Nanobody swaps at the surface of ENPP4

The surface that this nanobody covers on human ENPP4 (UniProt Q9Y6X5) is built mostly from helices and loops, with a short stretch of strand. It presents a mixture of charged, polar and aromatic side chains. All structures here are computer models, and every effect on binding is predicted from them, not measured.

Target sequence: LPPKLLLVSFDGFRADYLKNYEFPHLQNFIKEGVLVEHVKNVFITKTFPNHYSIVTGLYEESHGIVANSMYDAVTKKHFSDSNDKDPFWWNEAVPIWVTNQLQENRSSAAAMWPGTDVPIHDTISSYFMNYNSSVSFEERLNNITMWLNNSNPPVTFATLYWEEPDASGHKYGPEDKENMSRVLKKIDDLIGDLVQRLKMLGLWENLNVIITSDHGMTQCSQDRLINLDSCIDHSYYTLIDLSPVAAILPKINRTEVYNKLKNCSPHMNVYLKEDIPNRFYYQHNDRIQPIILVADEGWTIVLNESSQKLGDHGYDNSLPSMHPFLAAHGPAFHKGYKHSTINIVDIYPMMCHILGLKPHPNNGTFGHTKCLLVDQWCI

Starting nanobody: QVQLVESGGGLVQPGGSLRLSCVASGFTFSGSDYYAIGWFRQAPGKEREGLSSISGKSEGYTSYSDSVKGRFTISRDNAKNTVYLQMNSLKPEDTAVYYCAAGEYIRGSDYWTYDYWGQGTQVTVSS

Backbone model:
């Protein structure tokens, strides 16, 4: 039988939630599989870039989804959460579901993973759902499991995306134990439902399942605001993205805009594009704007008003609060193995190995994940 | 055409109580994990401050700022598409214009945005 893989993302699942809350179903999944305690994600630590990094193995500057909000000066195109369907944005890389379904006798399925409802290199996932946040986890799971079980050619790679705990993390903040406990318990119940459904349909024994996330979450506060309007007039720039990494397109001399911003707050770093730290791998793409502002952890860049965000992400990817986890179970994976850290870009070459796909050129290192796999010589 | 209308403000003595109402129209609040209504206030010369929020989810998840926790209670009446703020043990520093706002979670925004605001209702706490 061809190898099969289900990739699941729970958006905004901070790695240390595993230590700080109860997850009986996820812990049982981990006990019979593998855990990577920290996944170092890509900068900026936002949803669209990191989901695309998982499935391409590329840093943001290389795959072209450099933020949740983008502008291309040549084409005058805008990208946003409500305007994400133009293949133009996605075509700088080849995601794994495209490579998979171009293989003989294989198809791919997707329930809401970013980019899967877009034709990329003229190829759209064989089975997919148009994004709609109102669709329940149960309906997403029903579609995915039906496609895994009943498709011809068979679905060998499937993705499933869920908005929590990101939505609630923004609303309550990760430090709100009462609200986050209720949210995380519900997510654990959903994981239990997922495993139970796969067992009931006879899929569990021969399906590889990865449960991961794109980023974590840090606490914000009304006491930690950076008011951009107090430092610079709106007429001097176009704002492409705001917080916690602002993307600034100058309308006047770039040096003048930089000088107005550089002393705006001690809690914000201001970078000319060529001065962005090399460790971010966030410089060599025209979609990265000439000036970026990077807030310190827990600080929020605002215009002329207060923020109601109690949690946020997008900060420096060295911060443990920005890191998700990875758990996996299935015939390709060891049982009861824990690993400390991988890079999020390492997930792609591992998935290609499991599926028997030749990876496109990428930034991942297969050696970082080979100890998770039963068919690799690790010791 | 989402609209929010606050009512219930007024003058009250320190230690007193008021109940504010926020009537929403143009959308259905209840039954969604991804809608919230929040209460905010703004005193003259100060920045607007978030006080409390309640989600549209059937369990009605709530949050409170430290400045009002234990004194203020948010609640809702789904049949009336209305959210309430019960304000007890009022202090002179609670004097402000009180606003309700509606927000929704959008995946690409990665946070709750409060895009729809009421016109506000004045609360004055004075002896």
């Amino acid at each position: 039988l061809p190898p099969k893989l289900l990739l699941v993302s729970f958006d905004g699942f901070r790695a240390d939630y595993l230590k700080n809350y109860e997850f009986p179903h996820l812990q049982n999944f981990i006990k019979e599989g593998v855990l990577v305690e920290h996944v170092k994600n890509v900068f900026i630590t936002k949803t669209f870039p990191n989901h695309y990094s998982i499935v391409t193995g590329l840093y943001e500057e290389s795959h072209g989804i450099v933020a949740n909000s983008m502008y291309d000066a040549v084409t005058k195109k805008h990208f946003s959460d409500s305007n994400d369907k133009d293949p133009f944005w996605w075509n700088e890389a080849v995601p794994i579901w495209v490579t998979n379904q171009l293989q003989e006798n294989r198809s791919s399925a997707a329930a809401m993973w970013p980019g899967t409802d877009v034709p990329i290199h003229d190829t759209i996932s064989s089975y997919f759902m148009n994004y709609n946040s109102s669709v329940s986890f149960e309906e997403r799971l029903n579609n995915i499991t039906m496609w895994l079980n009943n498709s011809n050619p068979p679905v060998t790679f499937a993705t499933l995306y869920w908005e929590e705990p990101d939505a609630s993390g923004h609303k309550y903040g990760p430090e709100d134990k009462e609200n986050m406990s209720r949210v995380l318990k519900k997510i654990d119940d959903l994981i239990g439902d997922l495993v139970q459904r796969l067992k009931m349909l006879g899929l569990w024994e021969n399906l590889n399942v990865i449960i991961t996330s794109d980023h974590g979450m840090t606490q914000c506060s009304q006491d930690r605001l950076i008011n951009l309007d107090s430092c610079i007039d709106h007429s001097y720039y176009t704002l492409i993205d705001l917080s916690p990494v602002a993307a600034i397109l100058p309308k006047i001399n770039r040096t003048e805009v930089y000088n107005k911003l550089k002393n705006c707050s001690p809690h914000m770093n201001v970078y000319l594009k060529e001065d962005i730290p090399n460790r971010f791998y966030y410089q060599h793409n025209d979609r990265i704007q000439p000036i970026i502002l990077v807030a310190d952890e827990g600080w929020t860049i605002v215009l002329n008003e207060s923020s109601q965000k109690l949690g946020d992400h997008g900060y420096d990817n060295s911060l443990p609060s920005m890191h998700p986890f990875l758990a996996a179970h299935g015939p390709a994976f060891h049982k009861g193995y824990k690993h400390s850290t991988i890079n999020i870009v390492d997930i792609y070459p591992m998935m290609c190995h499991i599926l028997g796909l030749k990876p496109h050129p990428n930034n991942g290192t297969f050696g970082h994940t080979k100890c998770l796999l039963v068919d690799q010589w690790c010791i | 055409q989402v609209q929010l209308v606050e009512s219930g403000g007024g003058l009250v003595q320190p230690g007193g109580s008021l109940r504010l109402s926020c009537v929403a129209s143009g959308f259905t609040f209840s039954g969604s994990d991804y809608y919230a209504i929040g209460w905010f206030r703004q005193a003259p010369g100060k920045e607007r401050e978030g006080l409390s929020s309640i989600s549209g989810k059937s369990e009605g998840y709530t949050s409170y700022s430290d400045s009002v926790k234990g004194r203020f209670t948010i609640s809702r009446d789904n049949a009336k598409n209305t959210v309430y703020l019960q304000m007890n043990s009022l202090k002179p520093e609670d004097t402000a214009v009180y606003y309700c706002a509606a927000g929704e979670y959008i995946r690409g925004s990665d946070y709750w945005t409060y895009d729809y605001w009421g016109q506000g209702t004045q609360v004055t706490v004075s002896s």

Residues are numbered sequentially along each chain, not by an antibody scheme. Each mutant is built on the template, the best design so far, and compared with it. Residues belong to the binder unless labelled as the target's. The first template is the 127-residue starting nanobody, which has no reliable placement on the target.

1. Under K57E/D110H, predicted interaction with the target is unaffected and remains poor. The first swap reverses a charge in CDR2, and the second replaces a CDR3 carboxylate with a largely neutral imidazole. Neither template nor mutant settles into a trustworthy pose, so no contact can be called gained or lost. The starting design stays as the template.

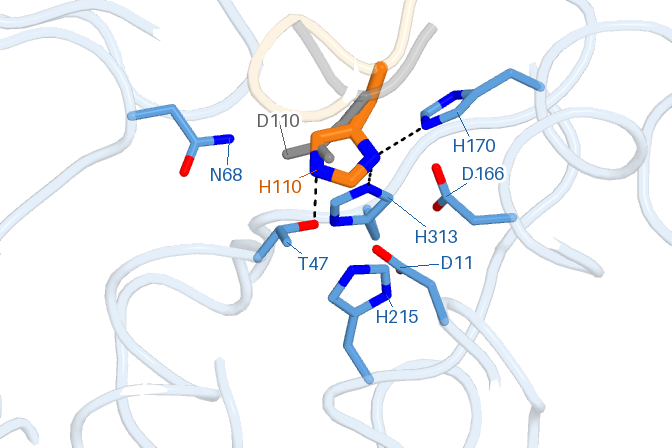
The D110H swap, with the old side chain in gray, the new one in orange and target residues, including T47, D166, H170 and H313, in blue. The close-ups each come from a single predicted structure, whose polar contacts are dashed; a bond that most other predictions lack is treated as absent in the text.

2. Predicted consequence of S30D/G31S/K57S: binding as poor as before. CDR1 gains an acid and gives up a flexible glycine, while CDR2 trades a long lysine for a short serine. The binder becomes more negative, but its position on the target is still uncertain. The swaps are dropped.

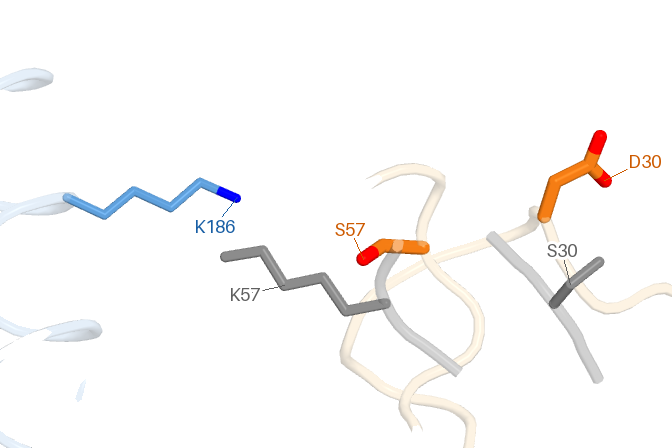
K57S and S30D, shown with target K186.

3. Expected affinity class for K57S/T62E: unaltered, and still low. Both swaps lie in CDR2, removing a positive charge and adding a negative one. With no dependable interface before or after, there is no telling whether the glutamate finds a partner. The template is unchanged.

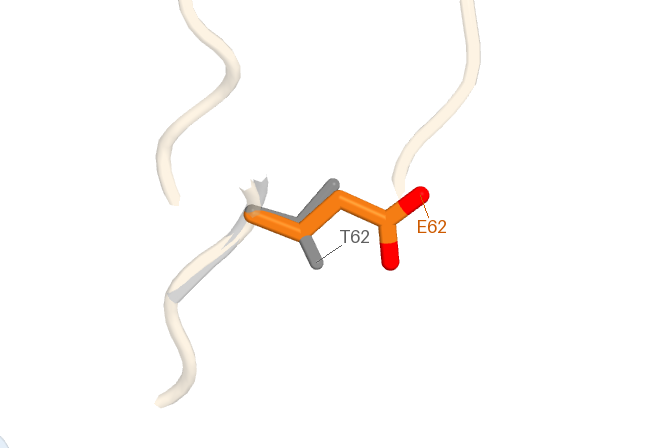
T62E, with the old binder laid onto the new pose and no target residue near enough to draw.

4. As a variant of the template, K57S/Y111H is predicted to be an equally poor binder. CDR2 loses its lysine at 57, and a CDR3 tyrosine becomes a smaller, more polar histidine. The pose remains unresolved. This mutant nevertheless becomes the template, so S57 and H111 are carried forward without evidence that either helps.

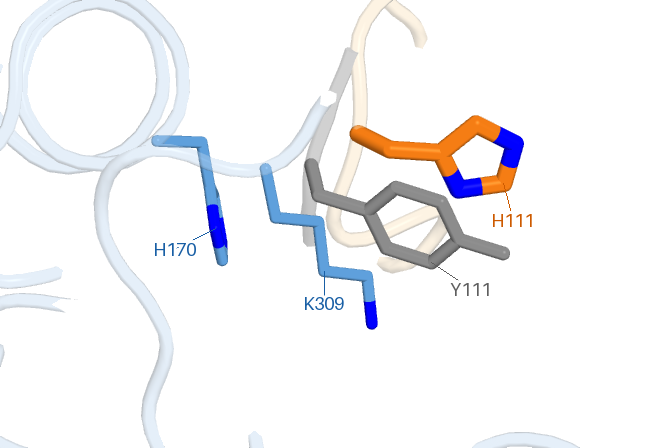
Y111H, shown with target H170 and K309.

5. Computed affinity following Y34R/H111Y turns out unchanged. A flexible, positive arginine replaces an aromatic ring in CDR1, and position 111 in CDR3 returns to tyrosine. Neither design docks convincingly, and a tie between two poor designs says little about what position 34 prefers. Neither swap is kept.

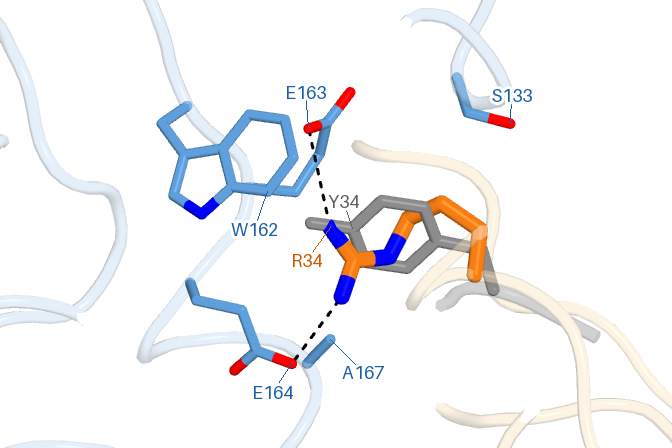
Y34R, shown with target S133, W162, E163, E164 and A167.

6. Carrying S57H/H111Y, the binder is predicted to be no different from the template. Histidine adds a polar ring to CDR2, alongside the restored CDR3 tyrosine. Lysine, glutamate, serine and histidine have now all occupied position 57 without a credible pose emerging. The template keeps S57 and H111.

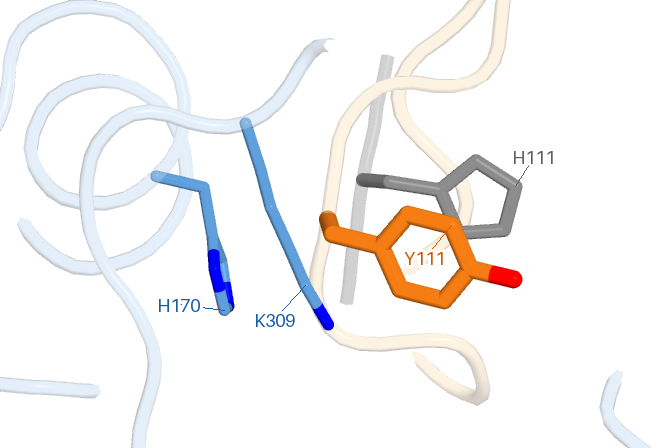
H111Y, shown with target H170 and K309.

7. Under Y61E/R107N, modelled interaction with the target stays just as weak. An acid replaces a CDR2 aromatic, and a short neutral amide replaces a CDR3 arginine. Both swaps remove large side chains, but without a settled pose the tie cannot show that these are dispensable. The mutant is set aside.

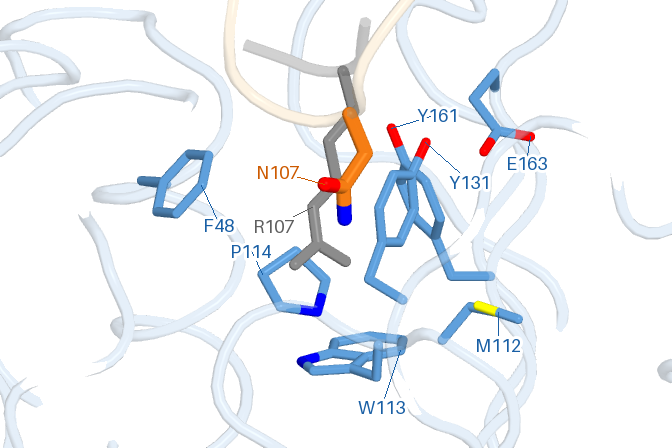
R107N among target residues including F48, M112, P114, Y131 and Y161.

8. Predicted consequence of S55D/G56S/H111Y: the same poor binding. CDR2 gains a carboxylate and loses the backbone freedom of a glycine, while CDR3 again regains its tyrosine. There are no reliable contacts to interpret on either side of the comparison. Mutant 4 remains the template.

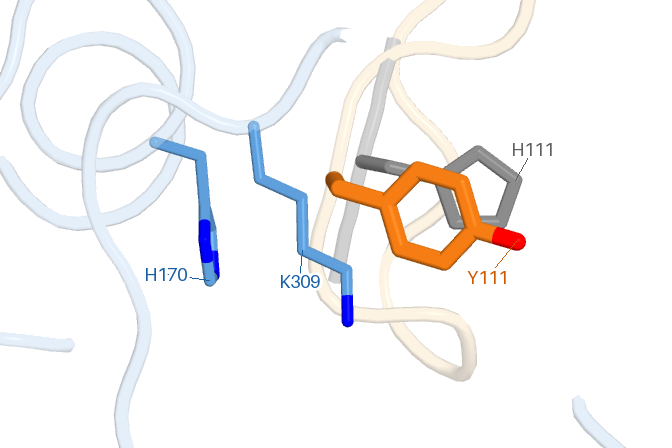
The H111Y swap of this mutant, beside target H170 and K309.

9. Expected affinity class for S53D/Y61F: greatly improved. With these CDR2 swaps, a well-defined pose appears where the template has none. D53 forms a salt bridge with target K171, and F61 rests against target R182, V183 and K186. Aspartate plausibly supplies a countercharge that serine cannot, while phenylalanine may suit a patch made from valine and the hydrocarbon stems of basic side chains. The swaps arrive together, so neither can take the credit alone. Both enter the new template.

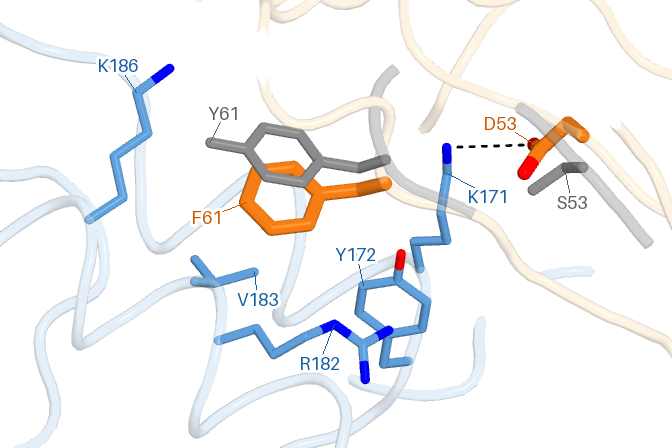
Y61F and S53D, shown with target K171, Y172, R182, V183 and K186.

10. As a variant of the template, S55Y/S57R is predicted to be a far weaker binder. In the template's CDR2, S55 has no lasting contact and S57 only grazes target K186. The new Y55 hydrogen-bonds to target E164 and S168 and leans on target K171, while R57 bonds to the backbone of target S134 and lies against target S136. Binder S32 and S109 also gain contacts.

However, D33 in CDR1 loses its salt bridge to target K186, and Y34 loses its hydrogen bonds to the backbone of target E163 and E164. The larger side chains seem to shift the fit at CDR1, at a cost that their own contacts do not repay. Mutant 9 remains the template.

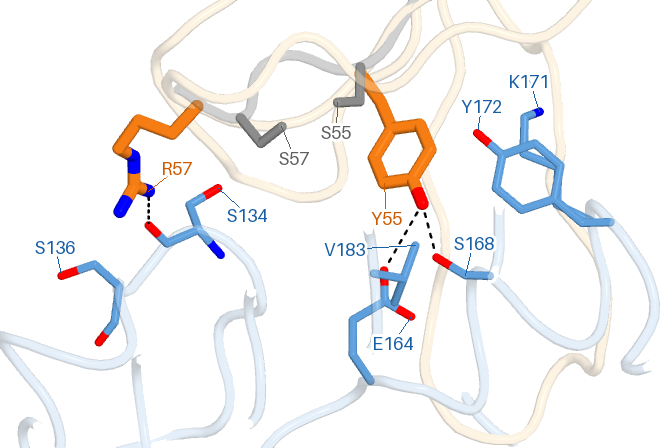
S55Y and S57R among target residues including S134, S136, E164, S168 and K171.

11. Computed affinity following Y35S/D53T turns out far lower. Y35 in CDR1 lies against target S134, whereas the small serine holds no stable contact. At position 53, threonine still hydrogen-bonds to target K171, but the salt bridge is gone. Elsewhere, F61 leaves target V183, and hydrogen bonds disappear between the T62 backbone and target Y172 and between E104 and target S133. Losing the charge pair is a likely contributor, though it cannot be separated from losing the ring at 35. Both swaps are discarded.

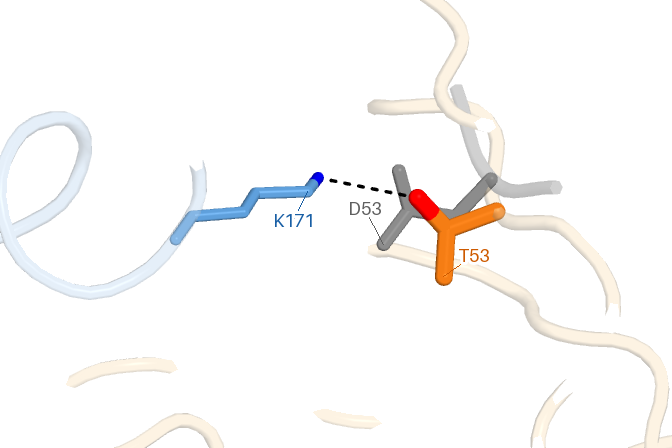
D53T, shown with target K171.

12. Carrying Y105F, the binder is predicted to be far weaker than the template. This lone CDR3 swap removes only a hydroxyl. Y105 hydrogen-bonds to target D166, sits against target E163, D166, A167 and H170, and bonds through its backbone to target S133. F105 retains only the contacts with target A167 and H170.

The change spreads, as Y35, F61 and T62 lose contacts and new ones at S32, Y34 and T62 fail to compensate. The hydroxyl probably anchors the ring by donating a hydrogen bond to the target's carboxylate, which may help seat the other loops. The template keeps Y105.

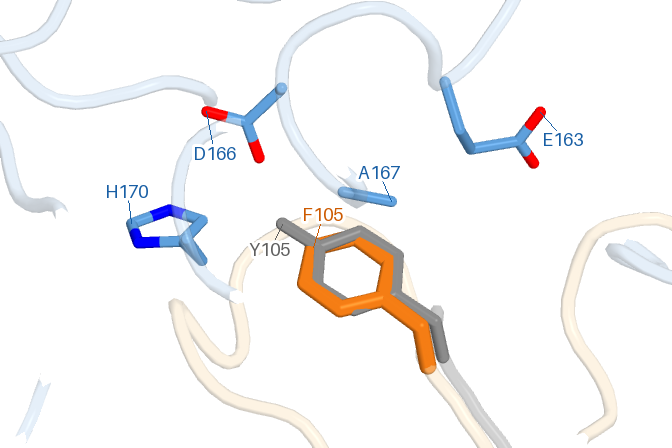
Y105F, shown with target E163, D166, A167 and H170.

13. Under G31A/Y34F/S55Y/S57R, interaction with the target is predicted to be favoured over the template's. In CDR1, A31 brushes target S134, where glycine makes no consistent contact. F34 keeps the tyrosine's seat against target S133, W162, E163, E164 and A167, but without its hydrogen bonds. In CDR2, replacing nearly idle serines, Y55 bonds to target E164 and rests on target K171, while R57 bonds to the backbone of target S134 and touches target S136. S32 and D110 gain contacts, and Y35, E104 and I106 lose some.

The same CDR2 pair fares badly in mutant 10, so the difference lies with G31A/Y34F. One reading is that the bulkier CDR2 leaves the Y34 hydroxyl buried without its backbone partners, a penalty that phenylalanine avoids. A contribution from A31 cannot be excluded. All four swaps pass into the template.

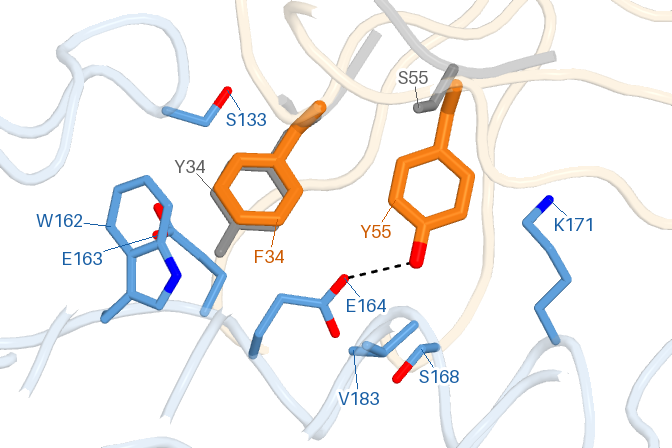
Y34F and S55Y among target residues including S133, W162, E163, E164 and K171.

14. Predicted consequence of G60F: slightly weakened binding. G60 in CDR2 lightly touches target R182, and the phenylalanine finds no steady partner despite its size. Neighbouring E59 loses its packing and salt bridge with target K186, and framework S63 comes away from target K171, although Y35, E104 and I106 regain contacts. Replacing glycine may alter the loop's shape, with the gains elsewhere offsetting part of the cost. The swap is not kept.

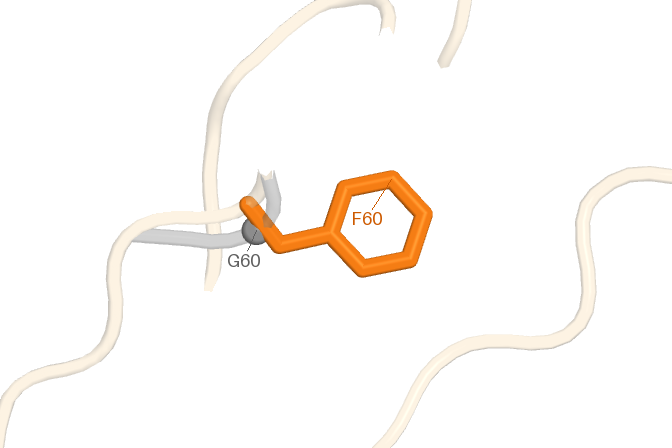
G60F, with no target residue close enough to be drawn.

The best design overall is mutant 13, which differs from the start by G31A/Y34F/S53D/S55Y/K57R/Y61F/Y111H. Its interface is modelled with confidence, and its predicted binding is far better than that of the starting nanobody.

Final nanobody: QVQLVESGGGLVQPGGSLRLSCVASGFTFSASDFYAIGWFRQAPGKEREGLSDIYGRSEGFTSYSDSVKGRFTISRDNAKNTVYLQMNSLKPEDTAVYYCAAGEYIRGSDHWTYDYWGQGTQVTVSS

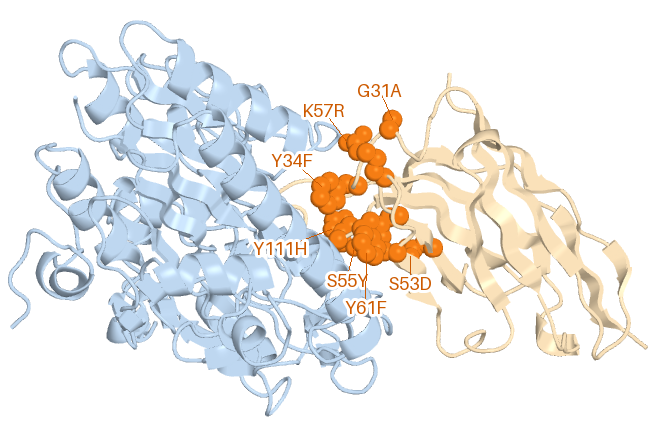
The whole final complex, with the target in pale blue, the binder in pale orange and the side chains that differ from the start as orange spheres.

On this target, the predictions favour acids facing the helical lysines and aromatic rings packed beside them. D53 pairs with target K171, which Y55 and W112 also flank. D33 and E59 pair with target K186, while a nonpolar F61 covers target R182, V183 and K186. The clearest single preference is tyrosine at 105, whose hydroxyl reaches target D166.

Elsewhere in CDR3, the long, basic R107 lies against target F48, P114, Y131 and Y161 and forms a salt bridge with target D84. The acidic D110 pairs with target K46 and bonds to target H170 and H313. Both also sit near like charges, and their value is inferred from the final model, since neither is swapped in a well-placed template.

The predictions favour Y55 and R57 together with A31 and F34, and disfavour them alongside G31 and Y34. They also argue against removing the hydroxyl at 105, against giving up the ring at 35 together with the charge at 53 and, more mildly, against a bulky ring in place of G60. Larger side chains appear to pay off here only when the neighbouring loops can accommodate them.